The binder covers a largely helical surface of an AraC/XylS-type helix-turn-helix protein from Roseobacteraceae, where leucines, alanines and tryptophans lie among charged side chains. The binder is a nanobody, and it reaches this surface with its three variable loops, CDR1, CDR2 and CDR3, and with part of its framework.

Target sequence: MHRRIDVAELAALAGLSESWLTRAFKQSLGTTPQRWLTQLRVEAAMGLMTDTPMGLAEIAAAVGFADQAHLTRAFRAAQGETPGAWRKARTRVIASNHGSLVQERP

Starting binder sequence: QVQLQESGGGLEQPGGSLRLSCATSGVILYAYIVGWYRQAPGKQRELVATFISPRIAYYADFVEGRFTISRDNAKNTVYLQMNGLRPEDTAVYYCHAEDLAEIPTGGGHYWGQGTQVTVSS

Here is the predicted structure of the unmutated complex.
């Protein structure tokens, strides 16, 4: 279940001052605290998709999305395509020098 | 279980350099907000540097470009490169990790034991 997180709550969780966090969101990220957290979770999901074999439902839970559908909506809004499509385009199984899964970008 | 272990502190001269390391276990760094804090005697713990996204780091104003946070996902290690050290940088430095999945509940904060940095005056 989603909850709206106010600036004070997010600052406390991240160990940052409330005024700094507000300024940083406006200047550095161009966004609100909730959008910042969503973008952070999308970027974390990208790292997990690239560097681990975790499934999308597991990834959604690991980074704090309510479910895979939530990850999909947030990911599409940020990246322009679904997580599955993004991962497939970056993850093509080809035999490699290391004998492991190798990601190839067409 | 999440564990953080800092190393690399020590005694240094003004203007000198130190590199702090935070070895992490029980985590996949991508799923955590990681950063460095410090606490000088008689003062409150204060943020030094933290990742606010995988690509963007925030630094406290007092850092003034002297410190750089970085990480090595393959080694599950977070670093703080400290250059231009000053006596006022003397403090215990702590690695901190916060679980992204726990942010609404507030229960996913983890701290190391700290490493002492001392800069002679």

All structures and outcomes here come from a predictive model, and no binding was measured. Numbering runs sequentially along each chain and follows no antibody scheme. Residues belong to the binder unless marked as the target's. Each trial starts from the best design so far and is compared with it.

What follows from replacing E with L at position 98, a CDR3 residue that rests against target L13? The result is a better predicted binder, and the replacement is carried forward. L98 now lies against target A14. A nonpolar side chain probably suits this leucine and alanine patch better than a carboxylate, which is costly to shield from water.

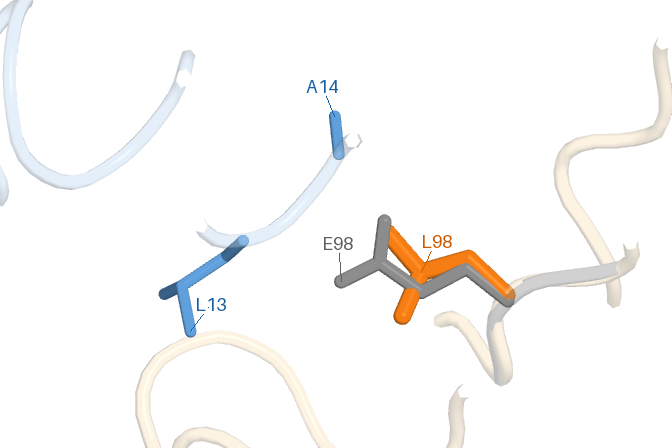
E to L at position 98 beside target L13 and A14, with the old side chain gray, the new one orange and the target's residues blue. Here and below, any dashes link polar atoms that lie close in one sampled model; the text follows the consensus of the predictions, so the two can differ.

How does the design fare with I to V at position 33 and H to F at position 109? I33 touches target L40, while H109 hydrogen-bonds to the backbone of target L13 and meets target A14. The pair is predicted to be harmful and is dropped. V33 still reaches target L40, but F109 has no stable contact. The lost hydrogen bond is a plausible cause, although the smaller valine may contribute.

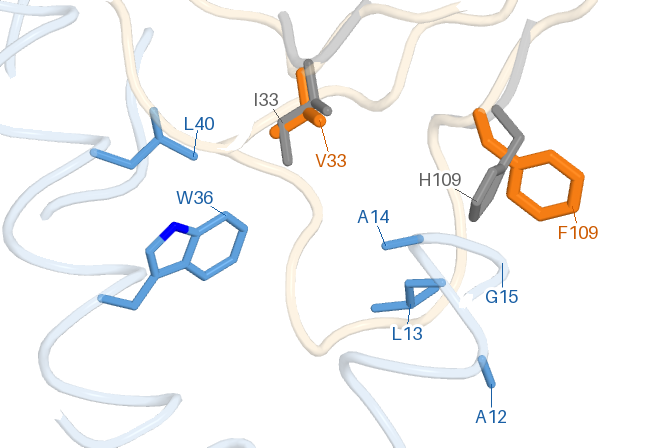
I to V at position 33 and H to F at position 109, with target L13, A14 and L40.

What about I to G at position 28 with Y to L at position 30? Both CDR1 residues touch target L48, and Y30 also lies against target G47 and D51, hydrogen-bonding to the latter. This variant is expected to be a much weaker binder and is set aside. G28 loses steady contact and L30 keeps only target G47. New contacts, from V27 to target M54 and from I103 to target L13, apparently cannot compensate, and I103 also loses a backbone hydrogen bond to target R41.

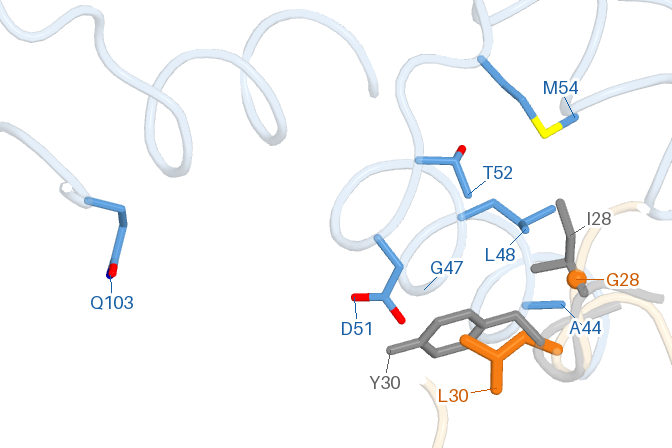
I to G at position 28 and Y to L at position 30, near target G47, L48 and D51.

What happens with A to W at position 101 and H to R at position 109? A101 only grazes target A61 through G64, and H109 holds target L13 and A14. The outcome is a far poorer predicted binder, so neither stays. W101 meets target G64, and R109 bonds to the backbone of target A12 and L13. Despite other gains, the backbone hydrogen bonds from I52 to target W36 and from I103 to target R41 disappear, suggesting that the larger residues shift the binder's seating.

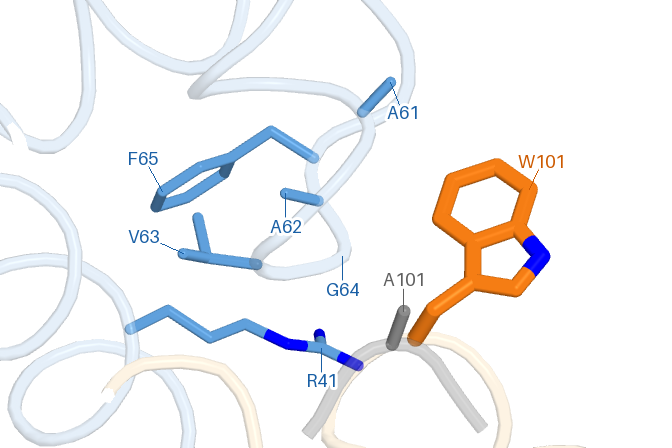
A to W at position 101, beside target R41 and A61 through F65.

Suppose the replacements are Y to K at position 30 and L to F at position 98: what then? Y30 covers target G47, L48 and D51, and L98 touches target A14. Together they are predicted to be very harmful and are discarded. The model cannot place this binder reliably, so no new contacts can be read, and a salt bridge from K30 to target D51 cannot be assumed.

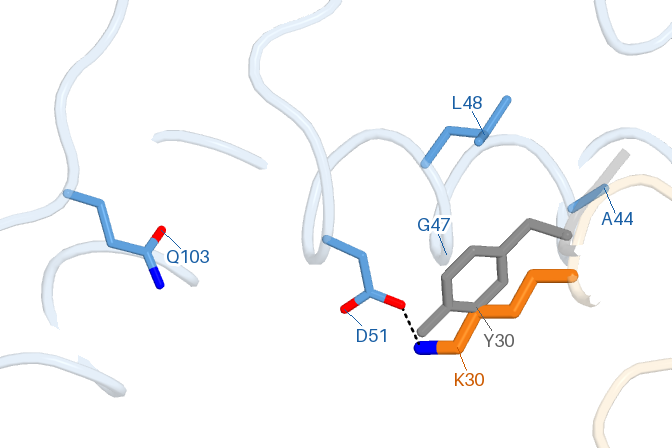
Y to K at position 30, with target G47, L48 and D51.

What if Y to K at position 30 comes instead with A to M at position 31? Y30 has the same partners, and A31 lightly brushes target A62 and V63. A much weaker binder is expected, and it is rejected. Again, no trustworthy placement emerges. Because both trials put lysine in place of Y30, suspicion falls on that change, though neither isolates it.

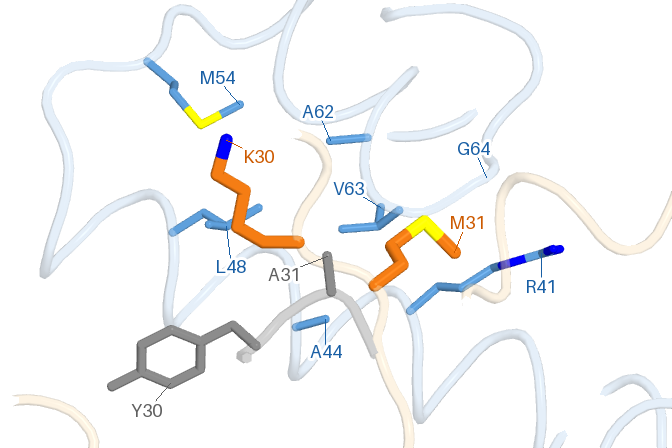
Y to K at position 30 and A to M at position 31, laid onto the earlier design's pose near target L48, A62 and V63.

How do P to T at position 54 and P to L at position 104 affect the design? P54 in CDR2 touches target E43, and P104 in CDR3 touches target I5 and L13. The pair is predicted to be helpful, and both are kept. T54 hydrogen-bonds to target E43 through its side chain and its backbone, whereas proline has no donor to offer. L104 contacts target I5 and L37, and L100 settles against target R41 as I103 loses its bond to that residue. Either replacement could account for the gain.

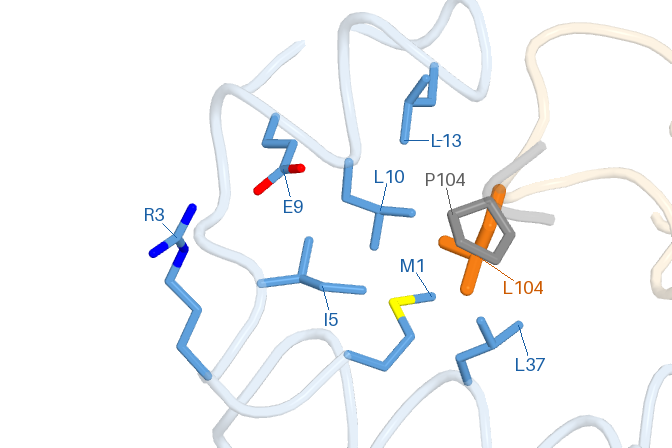
P to L at position 104, among target I5, L13 and L37.

What comes of Y to M at position 58 with L to I at position 98? Y58 lies on target W20 and R23, and L98 on target A14. The changes are predicted to be harmless but bring no gain, so the best design so far stands. M58 touches target W20 and A24, while I98 keeps target A14. Both sites seem able to accept another sizeable hydrophobic side chain.

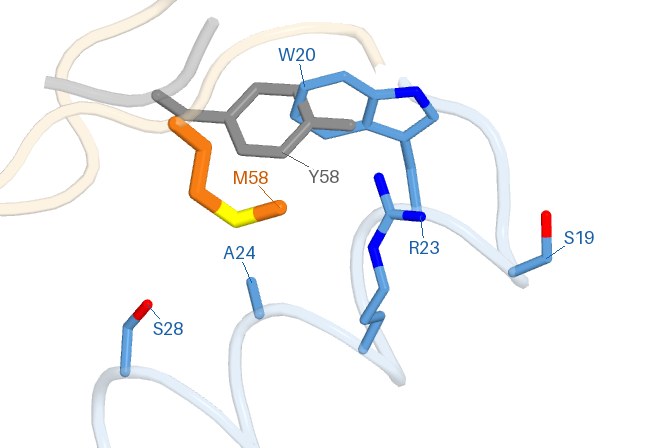
Y to M at position 58, beside target W20, R23 and A24.

What does A to L at position 101 do by itself? The alanine just skims target R41 and A61 through G64. Leucine gives a far poorer predicted binder and is not retained. It makes no firmer contact, while Y30 loses target L48 and L100 loses target V63. Extra bulk here probably disturbs the fit of other residues.

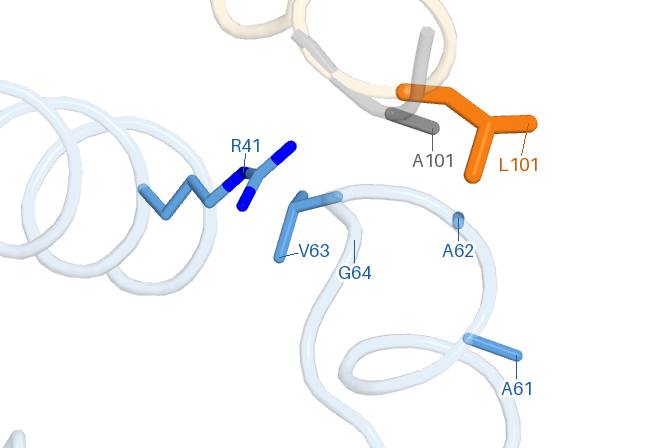
A to L at position 101, with target R41 and A61 through G64.

How does L to Y at position 100 turn out? L100 nestles against target L40, R41 and V63, and its backbone hydrogen-bonds to that arginine. The variant is expected to be a much weaker binder, so leucine stays. Y100 preserves the bond and the contact with target L40, but trades packing against target R41 and V63 for target A44. A long, flat ring seems to fit this site less well than a compact, branched chain.

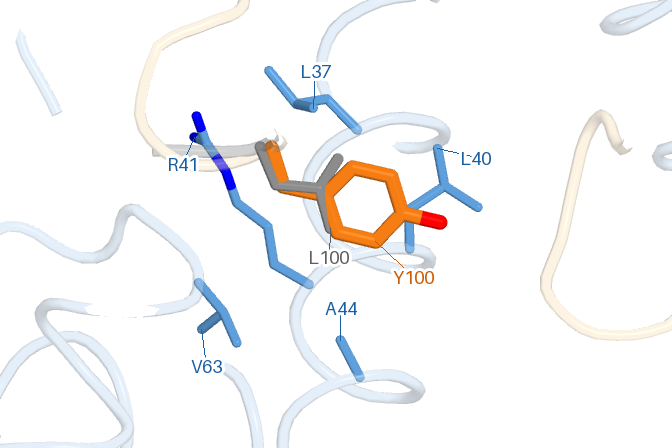
L to Y at position 100, among target L40, R41, A44 and V63.

What is the effect of Y to W at position 30 with T to P at position 54? Y30 spans target G47, L48 and D51, and T54 hydrogen-bonds to target E43. This is about as good a predicted binder as the best design so far, which remains in place. W30 keeps the tyrosine's contacts and adds a bond to the backbone of target G47. P54 loses the bonds to target E43, and CDR3 gives up some packing. A gain may offset a loss, or both effects may be small.

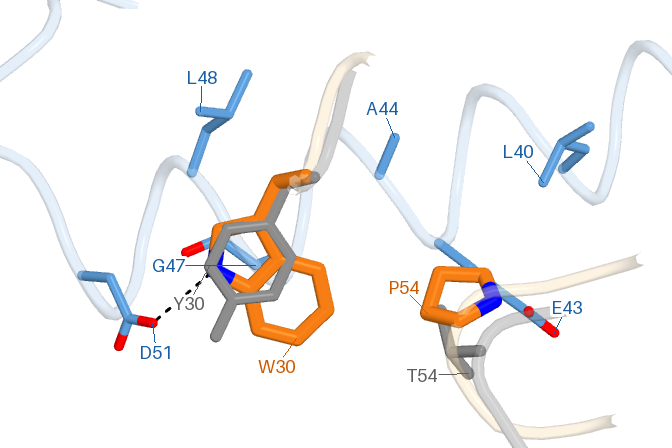
Y to W at position 30 and T to P at position 54, with target E43, G47, L48 and D51.

Where do Y to F at position 58 and L to F at position 100 lead? Y58 contacts target W20 and R23, and L100 contacts target L40, R41 and V63. The combination is predicted to be very harmful and is abandoned. F58 keeps its partners and adds target A24. F100 gains target A44 and holds target V63 but no longer packs against target R41, and other CDR3 contacts rearrange. The resemblance to Y100 suggests that the ring at position 100 is the problem.

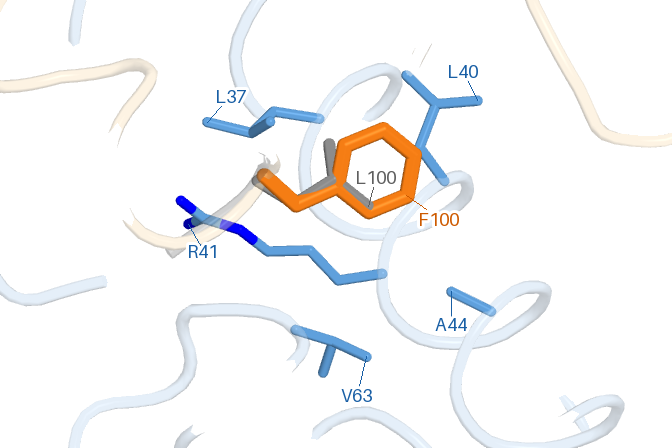
L to F at position 100, among target L40, R41, A44 and V63.

What results from I to F at position 52? I52 touches target W20 and A24, with a backbone hydrogen bond to target W36. The replacement is predicted to be neutral and is not adopted from this trial. F52 keeps the bond and target A24 while exchanging target W20 for Q27, and T54 packs less closely against target E43. The exchange appears roughly even.

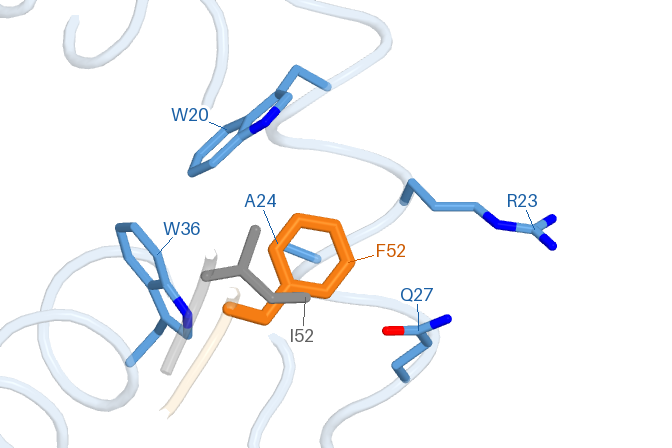
I to F at position 52, near target W20, A24, Q27 and W36.

How about Y to H at position 58 with L to E at position 100? The tyrosine rests on target W20 and R23, and the leucine on target L40, R41 and V63. A poorer predicted binder results, and both are dropped. H58 hydrogen-bonds to target W20 but leaves target R23. E100 keeps its backbone bond yet packs only against target L40, with no salt bridge to target R41. A charge probably suits this mostly nonpolar site badly, although H58 may share the blame.

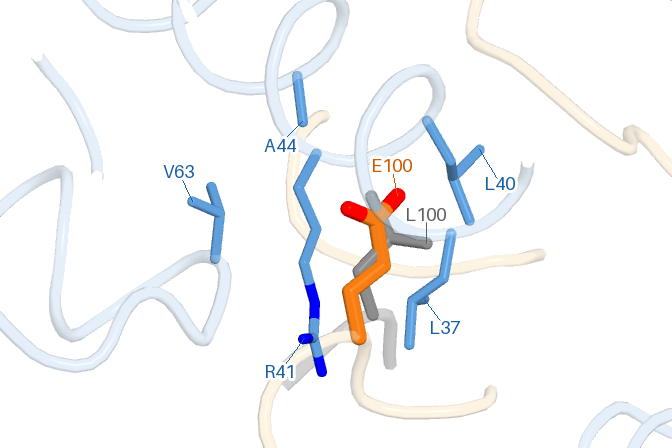
L to E at position 100, with target L40, R41 and V63.

What do D to W at position 99 and A to I at position 101 bring? D99 makes only glancing contact with target A62, as A101 does with target R41 and A61 through G64. The design is expected to be a weaker binder and is passed over. W99 gains nothing, while I101 meets target A62. G106 adds a backbone bond to target L13 and L98 moves from target A14 to L16, but L100 loses target V63. That loss also accompanies L101, again hinting at crowding.

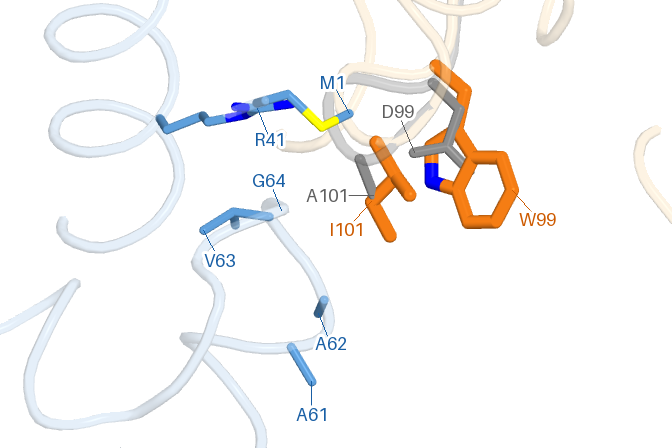
D to W at position 99 and A to I at position 101, near target R41, A62 and V63.

What happens when I to P at position 28 accompanies I to F at position 52? I28 touches target L48, and I52 touches target W20 and A24 while bonding to target W36. The pair makes a better predicted binder and is carried forward. P28 retains target L48. F52 keeps the backbone bond and now sits against target A24, F25 and W36, while CDR3 shifts so that I103 also reaches target W36 and L98 moves to target L16. Since F52 alone is neutral, the gain appears to need P28, which may stiffen CDR1 or help the ring seat differently.

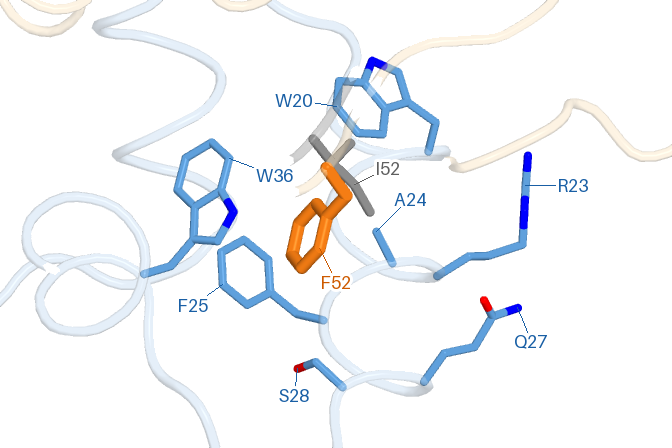
I to F at position 52, among target W20, A24, F25 and W36.

How does the binder respond to Y to L at position 58 and L to N at position 98? Y58 now lies on target W20, R23 and A24 and hydrogen-bonds to the arginine, while L98 touches target L16. These replacements are predicted to be very harmful and are not kept. L58 loses target R23, and N98 scarcely reaches target L13 and A14. I103 loses target W36, and G106 its backbone bond to target L13. A polar residue at position 98 plausibly loosens CDR3, but the two effects cannot be separated.

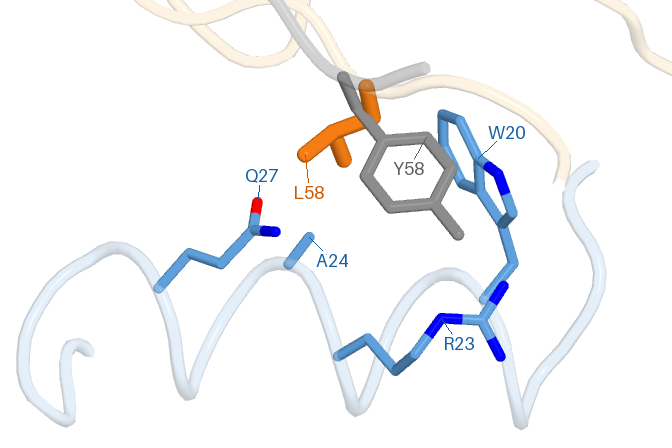
Y to L at position 58, beside target W20, R23 and A24.

The best design overall is a far better predicted binder than the starting one, and its interface is modelled with confidence. It carries I to P at position 28, I to F at position 52, P to T at position 54, E to L at position 98 and P to L at position 104.

Its sequence: QVQLQESGGGLEQPGGSLRLSCATSGVPLYAYIVGWYRQAPGKQRELVATFFSTRIAYYADFVEGRFTISRDNAKNTVYLQMNGLRPEDTAVYYCHALDLAEILTGGGHYWGQGTQVTVSS

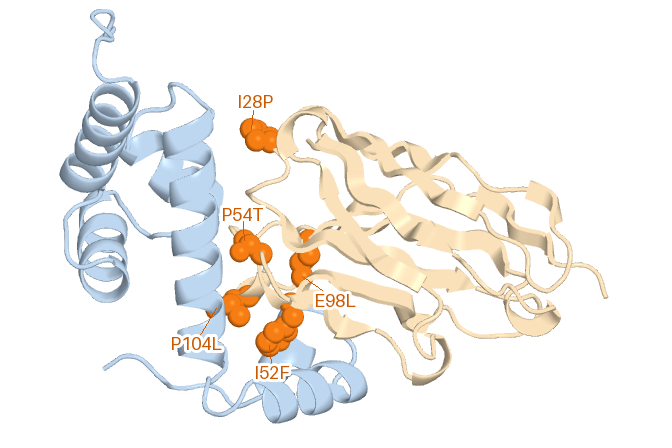
The whole final complex, with the target pale blue, the binder pale orange and the side chains that differ from the start as orange spheres.

Against this target, the predictions favor well-fitted hydrophobic side chains supported by hydrogen bonds. In CDR3, that means leucine at position 100 against target L40, R41 and V63, a small alanine at 101, and an aliphatic residue at 98 near target A14 and L16. I103 and L104 cover target L37, and H109 bonds to the target's backbone. In CDR1, the predictions favor an aromatic residue at 30 that can bond to target D51, with proline at 28 against target L48. In CDR2, they favor phenylalanine at 52 when paired with that proline, and a large side chain such as tyrosine at 58 on target W20. Threonine at 54 suits target E43, though its separate value is uncertain.

The changes to avoid, by these predictions, are rings at position 100, bulk at 101 and charge at 98. On the less direct evidence of paired replacements, they also disfavor a charge at 100, a small polar residue at 98, and giving up the ring at 30 or the histidine at 109.